Client: The target is 2-amino-thiazoline-4-carboxylic acid hydrolase from Pseudomonadota: MVKRLGEDEAQSILDAAIRQAAIAEGANLASQAPNGETSMKSFIDHFELWTRGGALEVEVHQATDERFEFDVTRCRYSETYQEMGLGHIGQLLSCNRDECFCEGYDPKIKLERKQTIMAGDARCTFRYRYETENN

The starting design is an 81-residue minibinder: NNYSEELRRVIRKAAAELVQEVREFVRSPKPDKETKRRILERFARLLDSLSTGYFHPYPDDGEIRFFAEVVKELLEIIAKR

The two are predicted to dock like this:
Amino acid sequence: MVKRLGEDEAQSILDAAIRQAAIAEGANLASQAPNGETSMKSFIDHFELWTRGGALEVEVHQATDERFEFDVTRCRYSETYQEMGLGHIGQLLSCNRDECFCEGYDPKIKLERKQTIMAGDARCTFRYRYETENN
Amino acid sequence: NNYSEELRRVIRKAAAELVQEVREFVRSPKPDKETKRRILERFARLLDSLSTGYFHPYPDDGEIRFFAEVVKELLEIIAKR
Repeated sequence: MVKRLGEDEAQSILDAAIRQAAIAEGANLASQAPNGETSMKSFIDHFELWTRGGALEVEVHQATDERFEFDVTRCRYSETYQEMGLGHIGQLLSCNRDECFCEGYDPKIKLERKQTIMAGDARCTFRYRYETENN
Repeated sequence: NNYSEELRRVIRKAAAELVQEVREFVRSPKPDKETKRRILERFARLLDSLSTGYFHPYPDDGEIRFFAEVVKELLEIIAKR
């Protein structure tokens, strides 16, 4: 009980730091865009690096100026954390950053992700949309 | 290898130093807001170095384990305060 409550507070502190780092990383990458202009297209161009080495296997469904939708079908981060007995903090270690990264990159890019491998689902369902004024 | 052994050594050293700073902060009877802010900023920068575009796009299992070990150690130190 006591150790569990202290661990919950520690996880909250680390989660805040991890989220803040992800926002800052997104903003830093955005600052490299010509004239500081970001778009769904520029976001998609950066995202190819995440799959290049096979840490994530993905199935892309849609990649347009308004929507970027894909599923992650295999996640080596999740596999490694489970092997280490750290699956219970896997969201903190990796998944929580994704929403924060896109917020930092371009606050009009919104992530909806209802399933994650880390939570025990068969796949991660990434659904990014570009919010416009009429959304 | 996705990055040099020297870079891995530098990151491990920086992580070890941060762990020590967090340990000292948690033991402080009167930790101040500015010190906490600096530690969180250093932690954020270390995480950025370990887990995103600074690493090669496909970290090997050793890089993933190293990141998880650093975070686990920090979690344990903070939780014991």

Where does it sit?

Consultant: All structures and outcomes here are computed predictions, with nothing measured. Binder helix 2 lies along target L14, A17, I18 and A21. Helix 3 covers target Y77, Y81, M84 and L93, with binder D61 and R65 forming salt bridges to target R76 and E83.

Client: What about S to G at position 51, I to L at position 64 and A to I at position 68?

Consultant: This variant scores below the start, which remains the running best. In helix 2, S51 grazes target R97, while I64 and A68 in helix 3 rest against target Y81 and its neighbours. The variant cannot be placed reliably, so crowding by the larger I68 is only a guess.

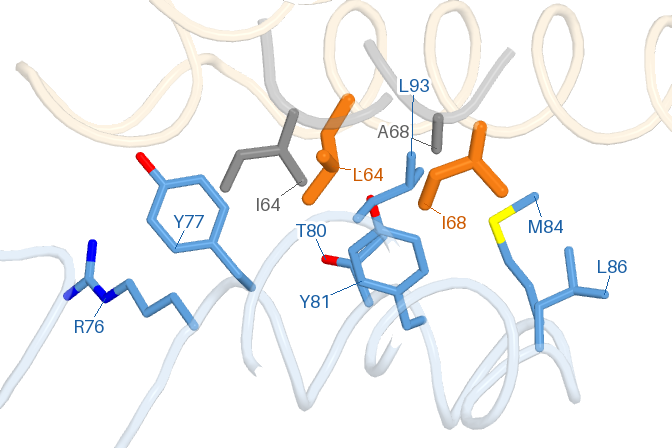
A to I at position 68 and I to L at position 64 near target Y77, Y81 and M84, with old side chains gray, new ones orange and target residues blue. In every panel, a dashed line is a polar contact in that particular model; some don't hold up in repeat predictions, and the text doesn't count them.

Client: And T to I at position 52 with A to K at position 79?

Consultant: The pair is predicted to be damaging and is dropped. T52 in helix 2 has no lasting target partner, and A79 in helix 3 meets target E7. No dependable pose emerges to explain the result.

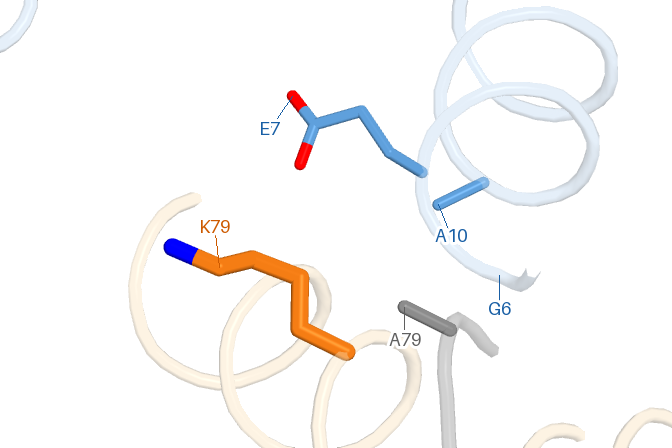
A to K at position 79, beside target G6, E7 and A10.

Client: How about K to R at position 36 and L to Y at position 75?

Consultant: This is predicted to be advantageous and becomes the running best. In helix 2, R36 hydrogen-bonds to target S12 and leans on I13, where lysine has no steady contact. In helix 3, Y75 keeps leucine's contacts with target A10, Q11 and I89 but loses L14. Arginine's new contacts may help, though neither replacement is isolated.

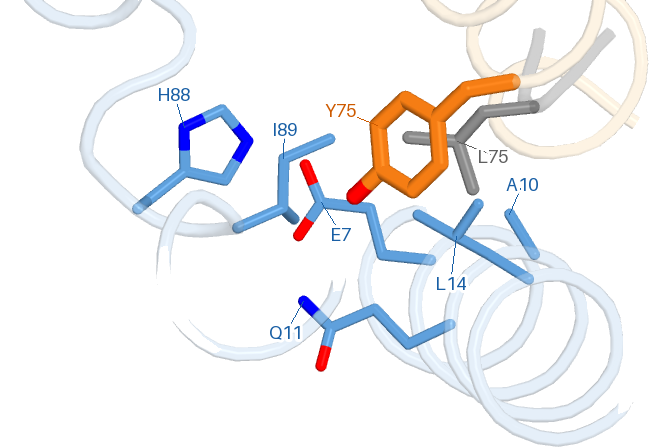
L to Y at position 75, among target A10, Q11, L14 and I89.

Client: What does F to L at position 67 do?

Consultant: It is expected to reduce affinity sharply, so phenylalanine stays. F67 in helix 3 only brushes target I18, Y81 and L93, yet with leucine the binder has no reliable placement. The ring may fill space or support the binder's fold.

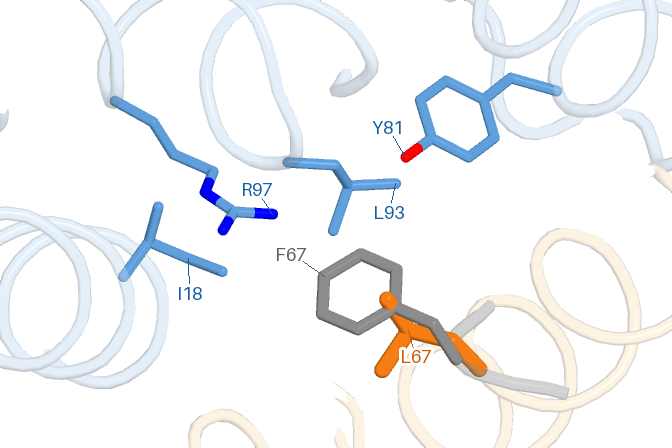
F to L at position 67, near target I18, Y81 and L93.

Client: And D to L at position 48?

Consultant: It scores far above the running best and is carried forward. The aspartate in helix 2 sits near target E25 with little contact, whereas leucine packs against A24 and E25. Binder Y54 also gains target Y77. The replacement probably removes charge repulsion while covering the glutamate's nonpolar stem.

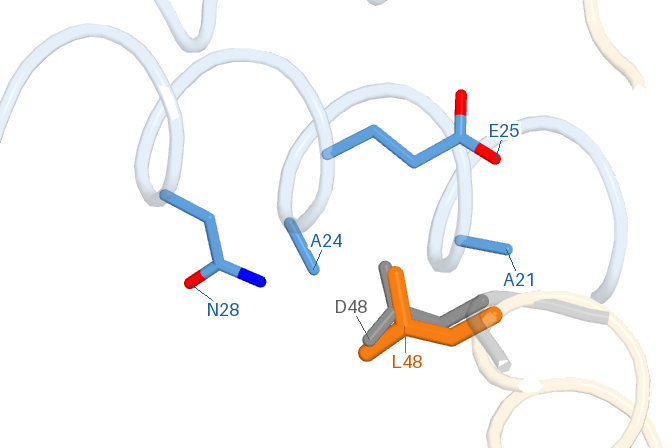
D to L at position 48, facing target A21, A24 and E25.

Client: What about R to I at position 65 with K to W at position 72?

Consultant: These are predicted to be severely damaging, and both are discarded. Helix 3 loses R65's salt bridge to target E83 and K72's hydrogen bond to the target M84 backbone, as well as Y75's bond to target E7. Tryptophan reaches target L86, H88 and I89, but that packing apparently cannot compensate.

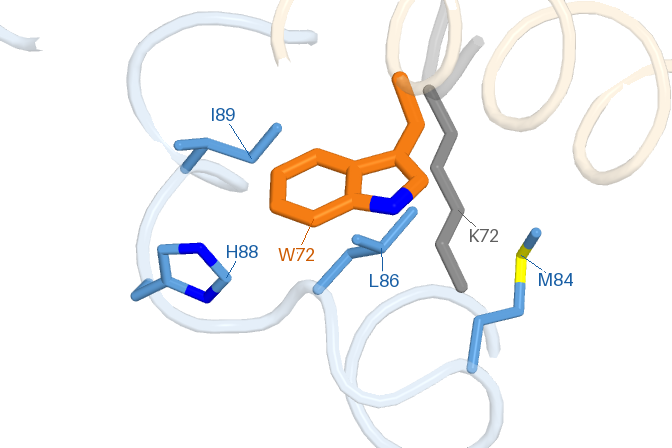
K to W at position 72, near target M84, L86, H88 and I89.

Client: Take F to L at position 25, Y to E at position 58 and D to N at position 61.

Consultant: The variant scores far below the running best. Position 25 in helix 1 loses target E9, loop position 58 trades target L49 and W50 for R52 and G53, and neutral N61 gives up the salt bridge to target R76. Any of these losses could matter.

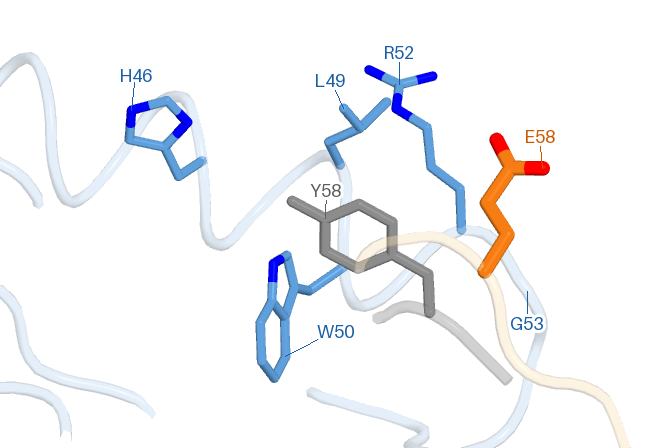
Y to E at position 58, with target L49, W50, R52 and G53.

Client: And L to I at position 40 with E to R at position 41?

Consultant: Together they are expected to enhance affinity, and both are kept. In helix 2, I40 spans target I13, A16 and A17, where leucine meets only A16. Position 41 skims target Q20 either way. Broader hydrophobic packing or the charge reversal may outweigh the lost contacts, including binder R81's salt bridge to target E9.

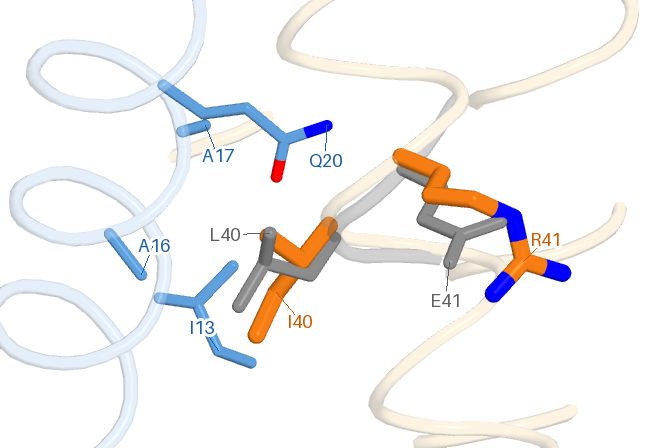
L to I at position 40 and E to R at position 41, along target I13, A16, A17 and Q20.

Client: What of P to I at position 31 with A to K at position 79?

Consultant: That is expected to reduce affinity, so the running best stands. Loop position 31 has no steady target contact either way. K79 packs against target E7, which alanine only grazes here, and contacts shift elsewhere, with binder F67 losing target L93. Both variants containing K79 fall behind, but neither isolates it.

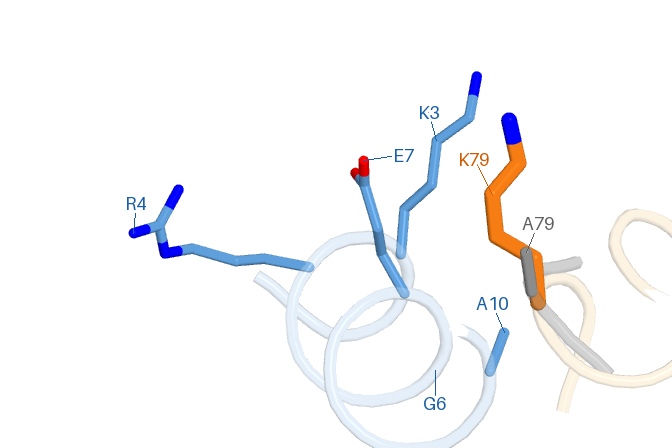
A to K at position 79, near target R4, E7 and A10.

Client: How does A to G at position 44 fare?

Consultant: It is predicted to be tolerated, scoring about level, and alanine stays. Removing this helix 2 methyl loosens packing against target A17 and Q20, perhaps offset by a new backbone hydrogen bond between binder R41 and target Q20.

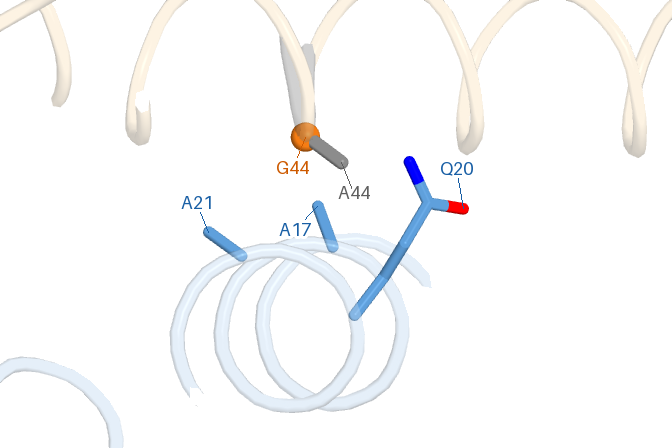
A to G at position 44, opposite target A17, Q20 and A21.

Client: And H to Y at position 56?

Consultant: Predicted affinity is essentially unchanged, so it is not adopted. This loop residue exchanges a glancing contact with target E25 for an equally light one with W50.

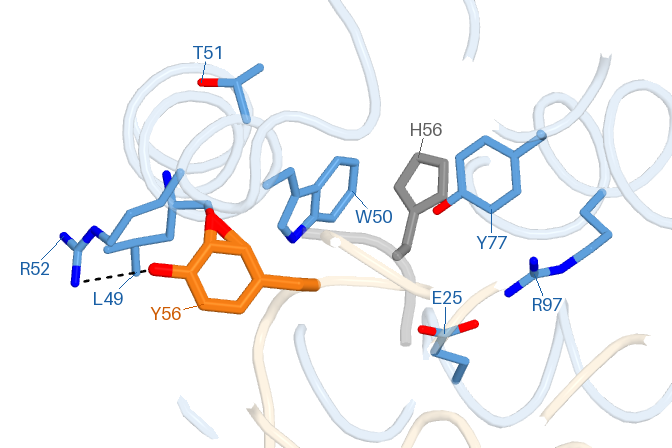
H to Y at position 56, with target E25 and W50.

Client: What about R to P at position 36 and R to H at position 41?

Consultant: The pair scores far below the running best. H41 gains a hydrogen bond to target Q20, but P36 forfeits arginine's salt bridge to target E9 and hydrogen bond to S12. Proline may also distort helix 2.

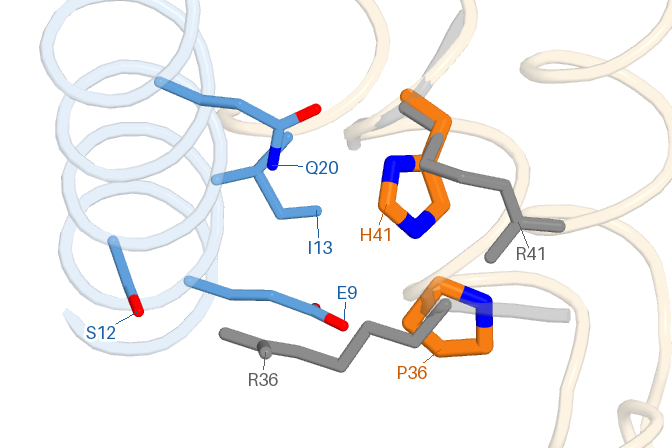
R to P at position 36 and R to H at position 41, near target E9, S12 and Q20.

Client: Consider S to I at position 51, F to L at position 55 and H to Y at position 56.

Consultant: This variant scores above the running best and replaces it. I51 trades serine's hydrogen bond to target E25 for packing against E25 and R97. At the end of helix 2, L55 meets target Y77, where phenylalanine has no stable partner, and Y56 reaches target L29. Since Y56 alone is neutral, the gain probably needs one or both of the other replacements.

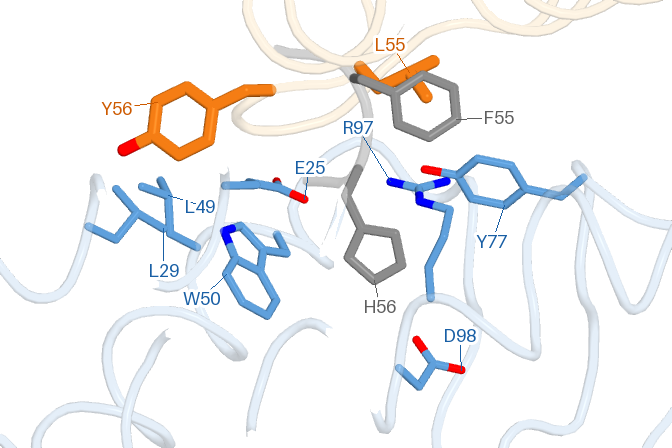
F to L at position 55 and H to Y at position 56, with target E25, L29 and Y77.

Client: And T to M at position 52?

Consultant: It scores about the same, so threonine remains. Methionine reaches from helix 2 to target E25, which threonine does not, but the added contact brings no evident benefit.

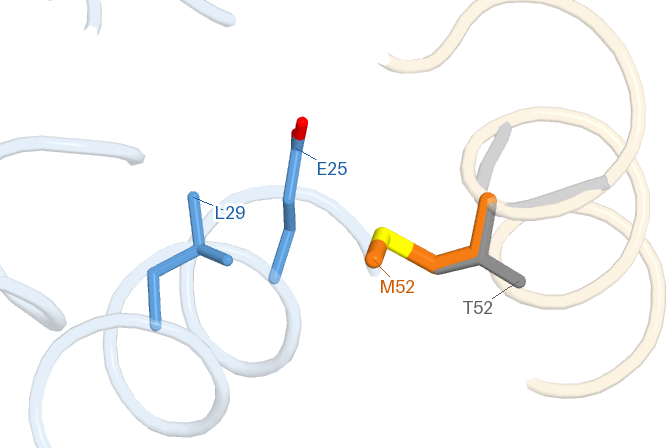
T to M at position 52, beside target E25 and L29.

Client: What about F to M at position 25 with L to E at position 55?

Consultant: They are predicted to be highly damaging and are rejected. Binder F25 and L55 rest on target I13 and Y77 respectively, and the variant has no trustworthy pose. Burying a charge against Y77 could be costly, as could losing the F25 ring.

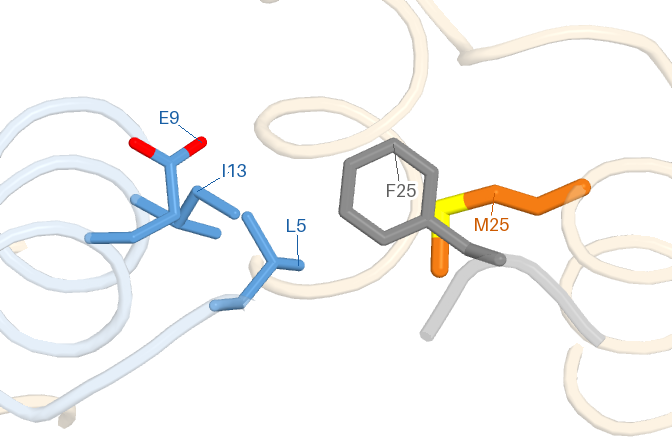
F to M at position 25 near target L5, E9 and I13, with the variant overlaid on the earlier design's pose.

Client: And F to L at position 43, Y to V at position 56 and R to I at position 81?

Consultant: These are expected to reduce affinity greatly. L43 in helix 2 still meets target L14 and A17, though with less bulk. V56 loses target L29, terminal I81 loses a faint contact with target G6, and binder I78 leaves target E9. Their contributions cannot be separated.

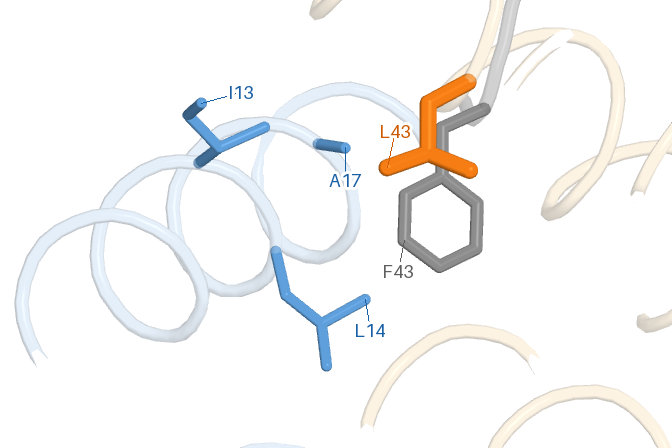
F to L at position 43, against target I13, L14 and A17.

Client: Which design is best overall?

Consultant: The one carrying R36, I40, R41, L48, I51, L55, Y56 and Y75 scores far above the start, with a confidently predicted interface: NNYSEELRRVIRKAAAELVQEVREFVRSPKPDKETRRRIIRRFARLLLSLITGYLYPYPDDGEIRFFAEVVKELYEIIAKR

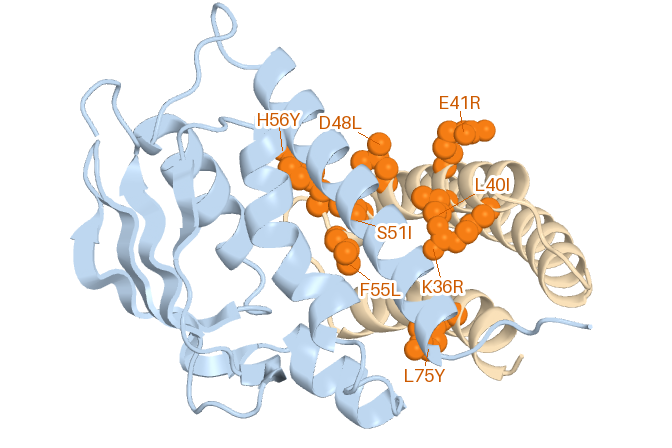
The whole final complex, with the target pale blue, the binder pale orange and side chains that differ from the start as orange spheres.

Client: What does this target want from a binder?

Consultant: The predictions favor a hydrophobic helix 2 face, with I40, F43 and L47 around target A17, I51 against target E25 and L55 on target Y77. The clearest single lessons are leucine rather than aspartate at binder position 48, and phenylalanine rather than leucine at 67.

On evidence from combined replacements, they also favor binder aromatics at 25, 56, 58 and 75, and polar anchors: R36 to target S12, D61 to target R76, R65 to target E83 and K72 to the target M84 backbone. They argue against removing those anchors, placing acids at binder positions 48, 55 or 58, or assuming that a lightly contacting residue is dispensable.